# Tuning a nanobody against ArsC

The target is the protein ArsC from Cyanophyceae, the cyanobacteria.

Target sequence: MKKVMFACRKNSCRSQIAEGFAKTLGVGKIAVTSSGLEAAKVHPGAIEVMGEIGIDITDQTSKSIRDFNPEDYDAVISLCGCGVNLPEGWVLQEIFEDWLIDDPDGQPMETFRRVRDEIKAKVIRLIEQLSR

Starting nanobody: QVKLEESGGGLVQAGGSLRLSCAASGRDLSIFAFGWFRQTPGKERELVAAISGETGETHYADSVKGRFTISRDNAKSTVYLQMNSLKPEDTAVYYCAAKDSLDRRVYWGPGTQVTVSS

The predicted pose of the binder on its target:
Amino acid sequence: MKKVMFACRKNSCRSQIAEGFAKTLGVGKIAVTSSGLEAAKVHPGAIEVMGEIGIDITDQTSKSIRDFNPEDYDAVISLCGCGVNLPEGWVLQEIFEDWLIDDPDGQPMETFRRVRDEIKAKVIRLIEQLSR
Amino acid sequence: QVKLEESGGGLVQAGGSLRLSCAASGRDLSIFAFGWFRQTPGKERELVAAISGETGETHYADSVKGRFTISRDNAKSTVYLQMNSLKPEDTAVYYCAAKDSLDRRVYWGPGTQVTVSS
């Protein structure tokens, strides 16, 4: 079973949404978590837009990527264009991608919903790729 | 047990080019990814370029985009860094790194000095 790290700068929104989708849609197919270059808090907007579609992420936490061992993982996905700033071992993965998803912080909820749906589509494709 | 050896470093004038090579050796090599990193005295080691997977998606630090190219020759278990339009700020020790697919460990070479004079 492939292990996936989703990352963004603060692990507050985009990477939390990705974790929520991957845990829900990837059950029995992939192992996932999320982290950031620095830890912060899970964004209320992320919780809200995932709740709108029946996915509860209130138990997810914002975590520092420095607390994880890159040798335990097969893939790292940056959602923020910050992939090249990850600690050294993270860029040396079987899969290293940067999805460059818009940051919805400070934007209307309509933007959070668009970002959520974009992440869902990419997570579905990733699960299919890693399950082959 | 993967062993990495860099070559191709040296002294070059600003605007010049160098090509670094890094050969991986060991039994039953199956390398996921290679990377080039660099370090100047008093600073943290930073990513320069990475090439991941068998089909080779590449990533570059912003400071080197358009000037440096990473490539690999899987038959030789070798990764290259073509460095063009070199600048004095590119002066550093350049390290090769690789992740082995069998044990998932990251291995590092001893480094090679690149010095760019103005």

The site on ArsC includes an acidic stretch from Pro70 to Asp74, helical residues Val84, Glu88, Gly89, Val91 and Leu92, loop residues Gln93 and Glu94, and a strand from Phe96 to Asp98.

Every structure here, and every rise, fall or tie in affinity, is computed rather than measured. Each step changes the best nanobody so far, called the parent. Numbering is sequential along each chain, not by an antibody scheme.

## Step 1: Ala33Asp, Ala97Val, Val106Ile

Problem: What follows from Ala33Asp in CDR1 with Ala97Val and Val106Ile in CDR3?

Solution: Predicted affinity is much lower, and no reliable pose emerges. All three original side chains touch target Leu92, Ala97 only lightly. Charge or added bulk may fit poorly around this leucine, but no single change can be blamed.

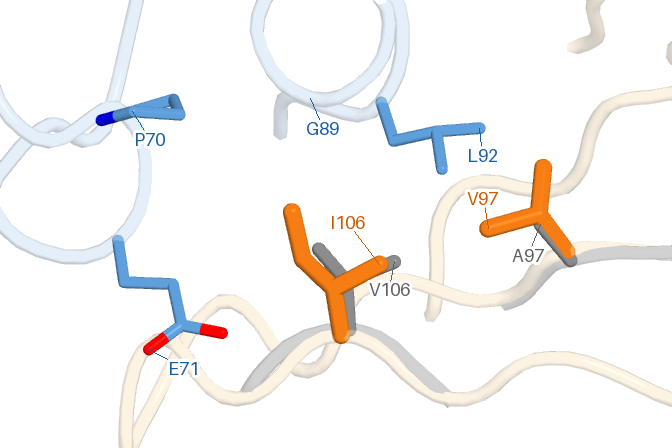
Val106Ile and Ala97Val overlaid on the parent's pose near target Glu71 and Leu92, with old side chains gray, new ones orange and target residues blue. In every panel, a dashed line is a polar contact in that particular model; the text counts only contacts that most of the models share.

## Step 2: Arg104Leu

Problem: How does Arg104Leu in CDR3 fare?

Solution: It gives much lower predicted affinity. Arg104 forms a salt bridge with target Asp74 and hydrogen-bonds to the backbone of target Asp72. Leucine's side chain can do neither, which may be why the variant cannot be placed confidently.

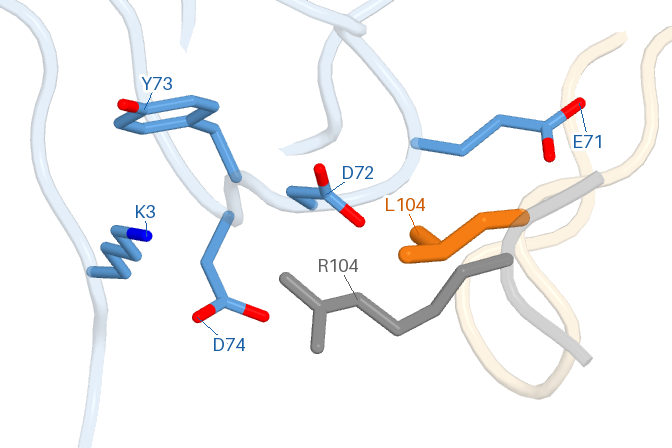
Arg104Leu beside target Asp72 and Asp74.

## Step 3: Arg104Tyr

Problem: What does Arg104Tyr do at the same position?

Solution: Predicted affinity is lower, and the pose is uncertain. Tyrosine can donate a hydrogen bond but has no positive charge to pair with target Asp74, a likely handicap on this acidic stretch.

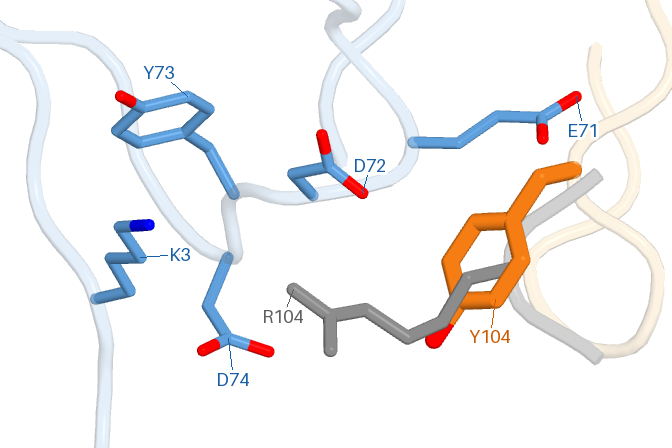
Arg104Tyr with target Glu71 through Asp74.

## Step 4: Ala50Trp, Glu57Ile, His59Ile

Problem: What happens when CDR2 takes Ala50Trp, Glu57Ile and His59Ile?

Solution: The result is much lower predicted affinity, with no dependable pose. In the parent, Ala50 rests against target Val91, and His59 hydrogen-bonds to the backbone of target Phe96. Crowding by tryptophan and loss of that bond may outweigh any relief from removing Glu57's charge near target Glu97.

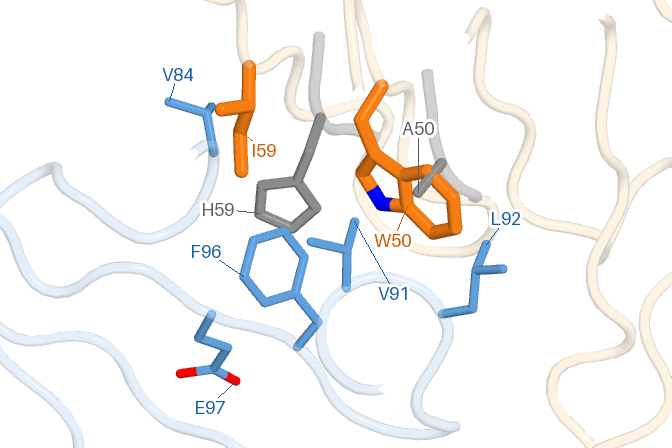
Ala50Trp and His59Ile near target Val91, Phe96 and Glu97.

## Step 5: Ala33Thr, Gly35Ile, Lys99Arg

Problem: How do Ala33Thr and Gly35Ile in CDR1 combine with Lys99Arg in CDR3?

Solution: Together they leave predicted affinity much lower and the pose unresolved. The parent's Lys99 hydrogen-bonds to target Gln93 and the backbone of target Pro70 and Tyr73, while Ala33 and Gly35 border target Leu92. Branched side chains may crowd that leucine, though the changes are not separated.

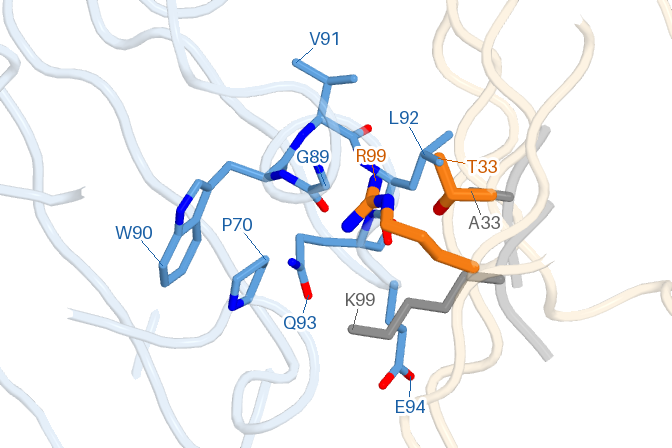
Lys99Arg and Ala33Thr overlaid on the parent's pose near target Pro70, Leu92 and Gln93.

## Step 6: Phe32Val

Problem: What is the effect of Phe32Val in CDR1?

Solution: Predicted affinity is much higher, and this variant becomes the parent. Both side chains lie against target Glu94, so the contacts do not explain the gain. Perhaps compact valine fits beside the target loop more easily than an aromatic ring.

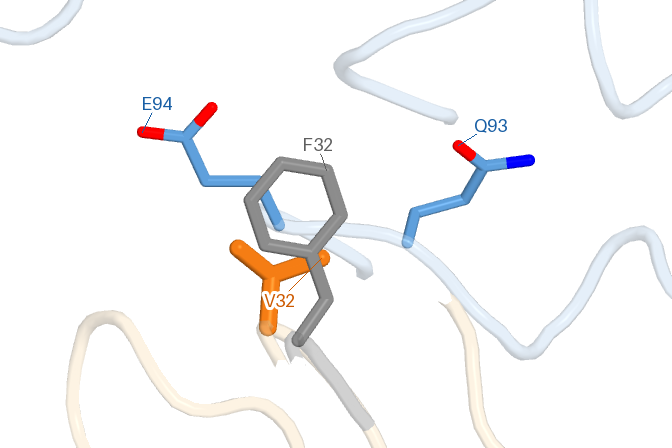
Phe32Val beside target Gln93 and Glu94.

## Step 7: Ala33Ser, Glu54Arg, Lys99Arg

Problem: What comes of Ala33Ser, Glu54Arg and Lys99Arg, one in each CDR?

Solution: The trio has higher predicted affinity, and all three join Val32 in the parent. Ser33 keeps contact with target Leu92 and adds a hydrogen bond to its backbone. Arg54 makes no lasting contact, but replaces a negative charge close to target Glu94. Arg99 preserves lysine's contacts, and binder Gly53 gains a backbone-to-backbone hydrogen bond with target Glu94. New bonds and reduced repulsion may both help, but the credit belongs to the set.

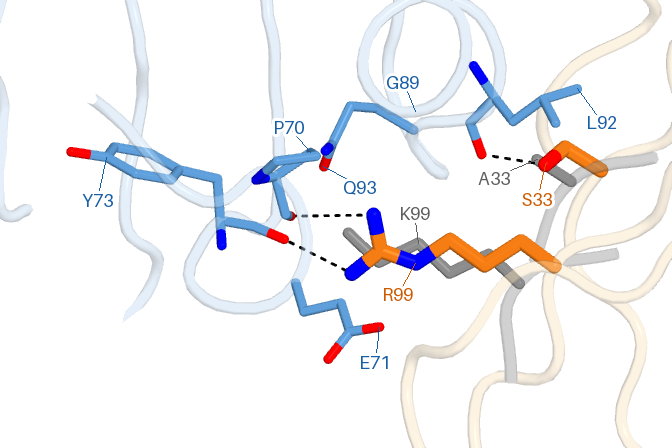
Lys99Arg and Ala33Ser with target Pro70, Tyr73, Leu92 and Gln93.

## Step 8: Ser52Lys

Problem: How does the design respond to Ser52Lys in CDR2?

Solution: Its predicted affinity is lower. Lysine retains serine's hydrogen bond to the backbone of target Gln93 and also reaches target Val91 and Phe96. However, binder Val32 loses contact with target Glu94, and Ser33 with target Leu92, suggesting that the longer side chain displaces CDR1.

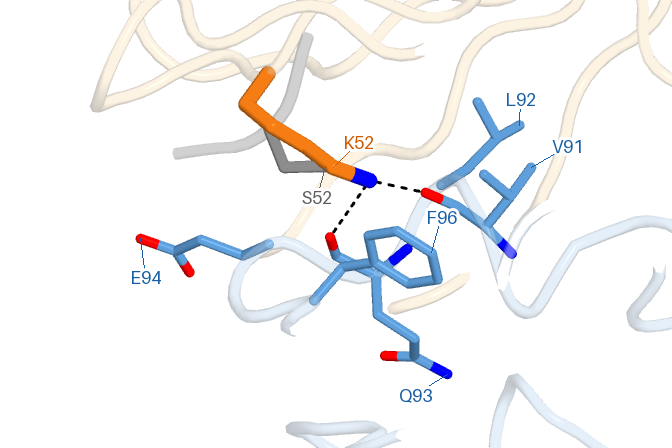
Ser52Lys among target Val91, Gln93 and Phe96.

## Step 9: Gly35Ala, Ala50Gln, Gly53Asp

Problem: What results from Gly35Ala in CDR1 plus Ala50Gln and Gly53Asp in CDR2?

Solution: Predicted affinity is about the same, so the parent stays. Ala35 settles against target Leu92 and Gln50 against target Phe96, but binder positions 33, 53 and 59 lose hydrogen bonds to the target backbone. Gains and losses appear to cancel.

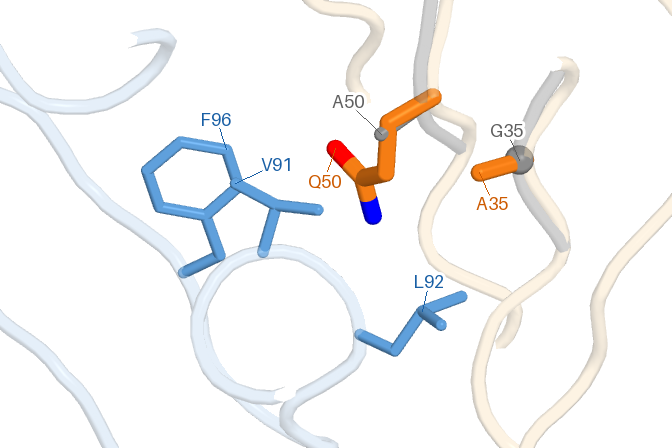
Ala50Gln and Gly35Ala near target Val91, Leu92 and Phe96.

## Step 10: Val106Thr

Problem: What does Val106Thr do in CDR3?

Solution: It lowers predicted affinity. Valine sits against target Leu92, whereas threonine only grazes it. The two have similar shapes, so trading a methyl for a hydroxyl probably weakens a hydrophobic contact.

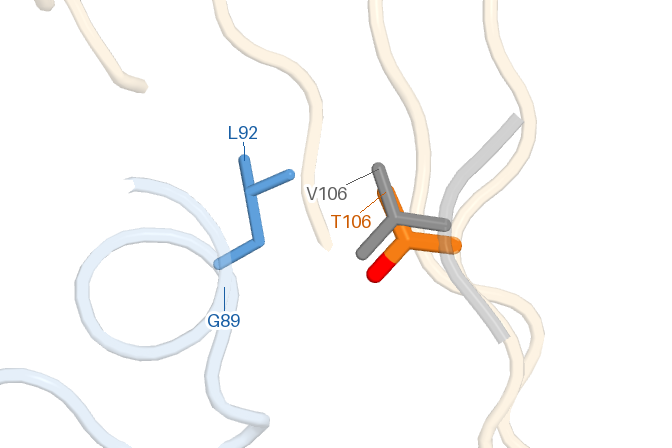
Val106Thr beside target Gly89 and Leu92.

## Step 11: Ser33Gly, Gly35Gln, Arg99Asn

Problem: How do Ser33Gly, Gly35Gln and Arg99Asn fare together?

Solution: Predicted affinity is much lower, with no trustworthy pose. Glycine lacks the hydroxyl that bonds to target Leu92, glutamine may crowd that leucine, and asparagine is probably too short to reach the backbone of target Pro70 and Tyr73. Any of these could contribute.

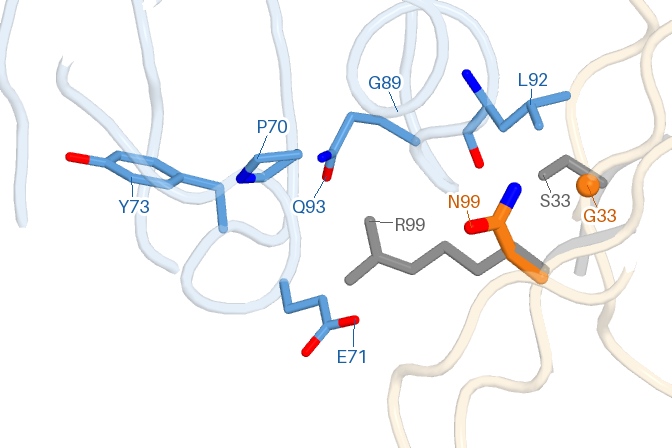
Arg99Asn and Ser33Gly overlaid on the parent's pose near target Pro70, Tyr73 and Leu92.

## Step 12: Arg104Lys

Problem: What follows from Arg104Lys in CDR3?

Solution: Predicted affinity is essentially unchanged, and the parent is kept. Lysine gives up arginine's hydrogen bonds to the backbone of target Glu71, Asp72 and Tyr73 but retains the salt bridge with target Asp74. Alongside the leucine and tyrosine results, this suggests that positive charge matters most here.

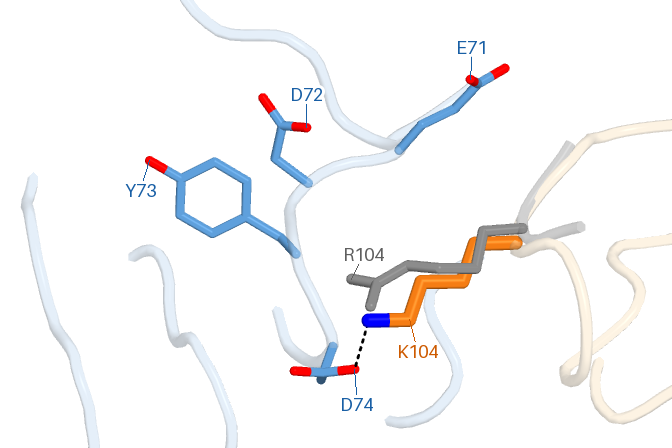
Arg104Lys with target Glu71 through Asp74.

## Step 13: Ser52Gln

Problem: What is the effect of Ser52Gln in CDR2?

Solution: The variant has lower predicted affinity. The hydrogen bond from position 52 moves along the target backbone from Gln93 to Val91. Binder Val32 loses its contact with target Glu94, and Gly53 and His59 lose their bonds to the target backbone. As with lysine, extra length seems to unsettle the neighbours.

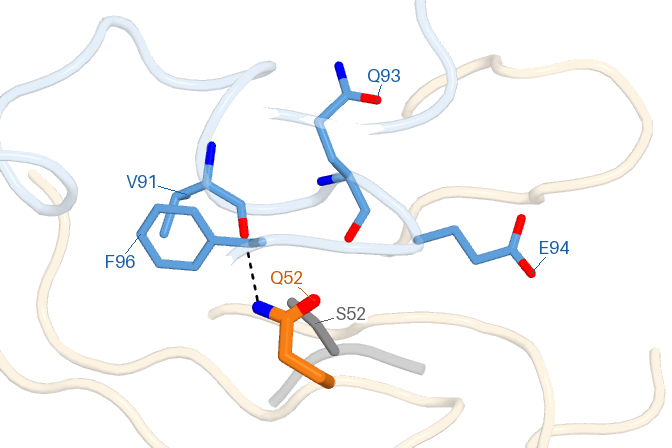
Ser52Gln near target Val91, Gln93, Glu94 and Phe96.

## Step 14: Arg105Lys

Problem: How does Arg105Lys in CDR3 compare with the parent?

Solution: The two are about level in predicted affinity, and the change is not carried forward. Either side chain merely brushes target Glu71, consistent with a peripheral position that tolerates a swap of like charges.

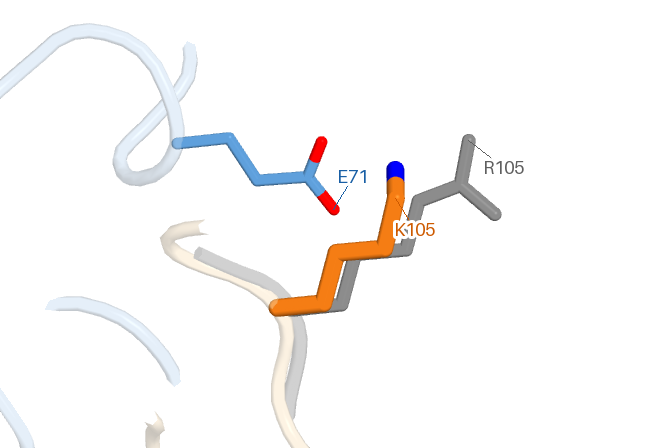
Arg105Lys beside target Glu71.

## Step 15: Val32Arg, Arg99Phe, Arg104Asn

Problem: What happens with Val32Arg, Arg99Phe and Arg104Asn?

Solution: Predicted affinity ends up much lower, and no convincing pose is found. CDR3 loses two positive side chains that hydrogen-bond to the target's acidic stretch, while a long residue replaces valine beside target Glu94. Either could hurt, and their shares are unknown.

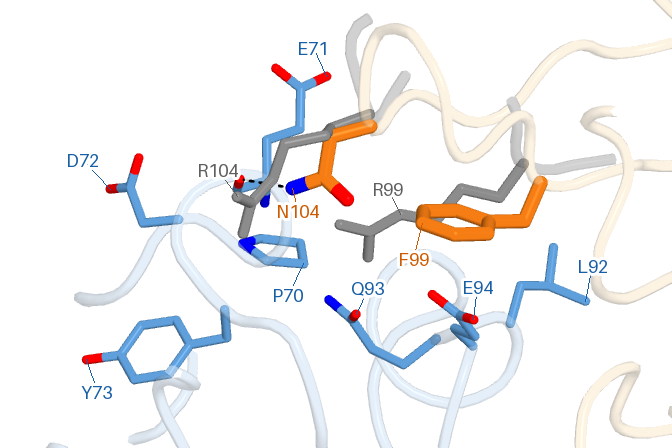
Arg99Phe and Arg104Asn near target Pro70, Asp72, Tyr73 and Leu92.

## Step 16: Val32His, Ala50Trp, Arg99Asn

Problem: What comes of combining Val32His, Ala50Trp and Arg99Asn?

Solution: This set gives much lower predicted affinity and an undetermined pose. It puts rings at positions facing target Glu94 and Val91, and removes the arginine that bonds to target Pro70, Tyr73 and Gln93. Crowding and lost reach are plausible causes, but none of these changes is tested alone.

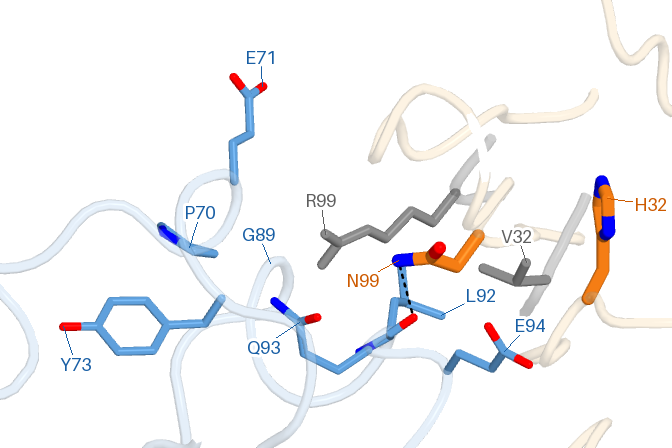
Arg99Asn and Val32His with target Pro70, Tyr73, Gln93 and Glu94.

## Step 17: Ala50Gln

Problem: What does Ala50Gln in CDR2 do by itself?

Solution: Predicted affinity is lower. Alanine scarcely touches target Val91, while glutamine hydrogen-bonds to its backbone. That seems not to repay the loss of Gly53's bond to target Glu94, or His59's bond to target Phe96 and contact with target Glu97. The accompanying changes in step 9 may offset this cost.

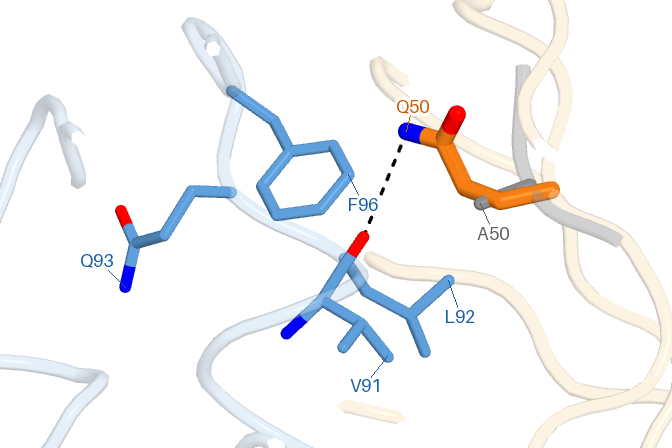
Ala50Gln near target Val91 and Phe96.

## The resulting design

The best design comes from step 7 and carries Phe32Val, Ala33Ser, Glu54Arg and Lys99Arg. Its predicted affinity is much higher than the starting nanobody's, and its interface is modelled with confidence.

Final sequence: QVKLEESGGGLVQAGGSLRLSCAASGRDLSIVSFGWFRQTPGKERELVAAISGRTGETHYADSVKGRFTISRDNAKSTVYLQMNSLKPEDTAVYYCAARDSLDRRVYWGPGTQVTVSS

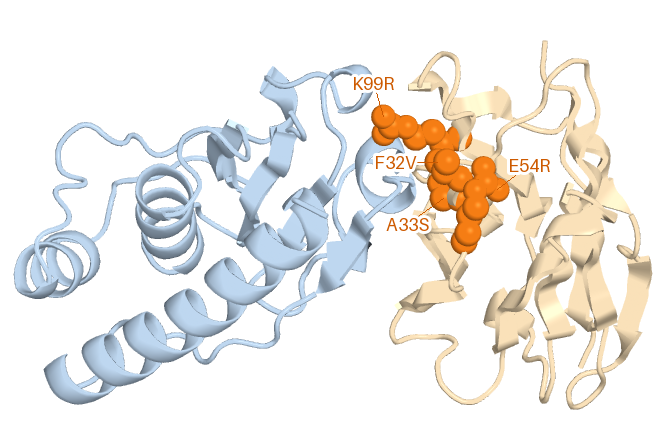
The whole final complex, with the target pale blue, the binder pale orange and side chains that differ from the start as orange spheres.

## What this target wants

The predictions favor long, positive side chains at binder positions 99 and 104, facing the target's acidic stretch. Lysine or arginine serves at either. Around target Leu92, they favor hydrophobic Val106 and small residues at binder positions 33 and 35. Beside target Glu94, valine at 32 is strongly preferred to phenylalanine.

In the modelled complex, binder Ser33, Ser52, Gly53 and His59 hydrogen-bond to the target backbone from Leu92 to Phe96. Framework residues Phe37, Arg45, Leu47 and Trp108 cover the helical patch around target Glu88 and Val91, though no step tests them.

The predictions argue against removing the charge at binder position 104, making 106 polar, or lengthening 50 or 52. Neutral residues at 99 and an acid at 54 also look unfavorable, but that evidence comes only from combined changes.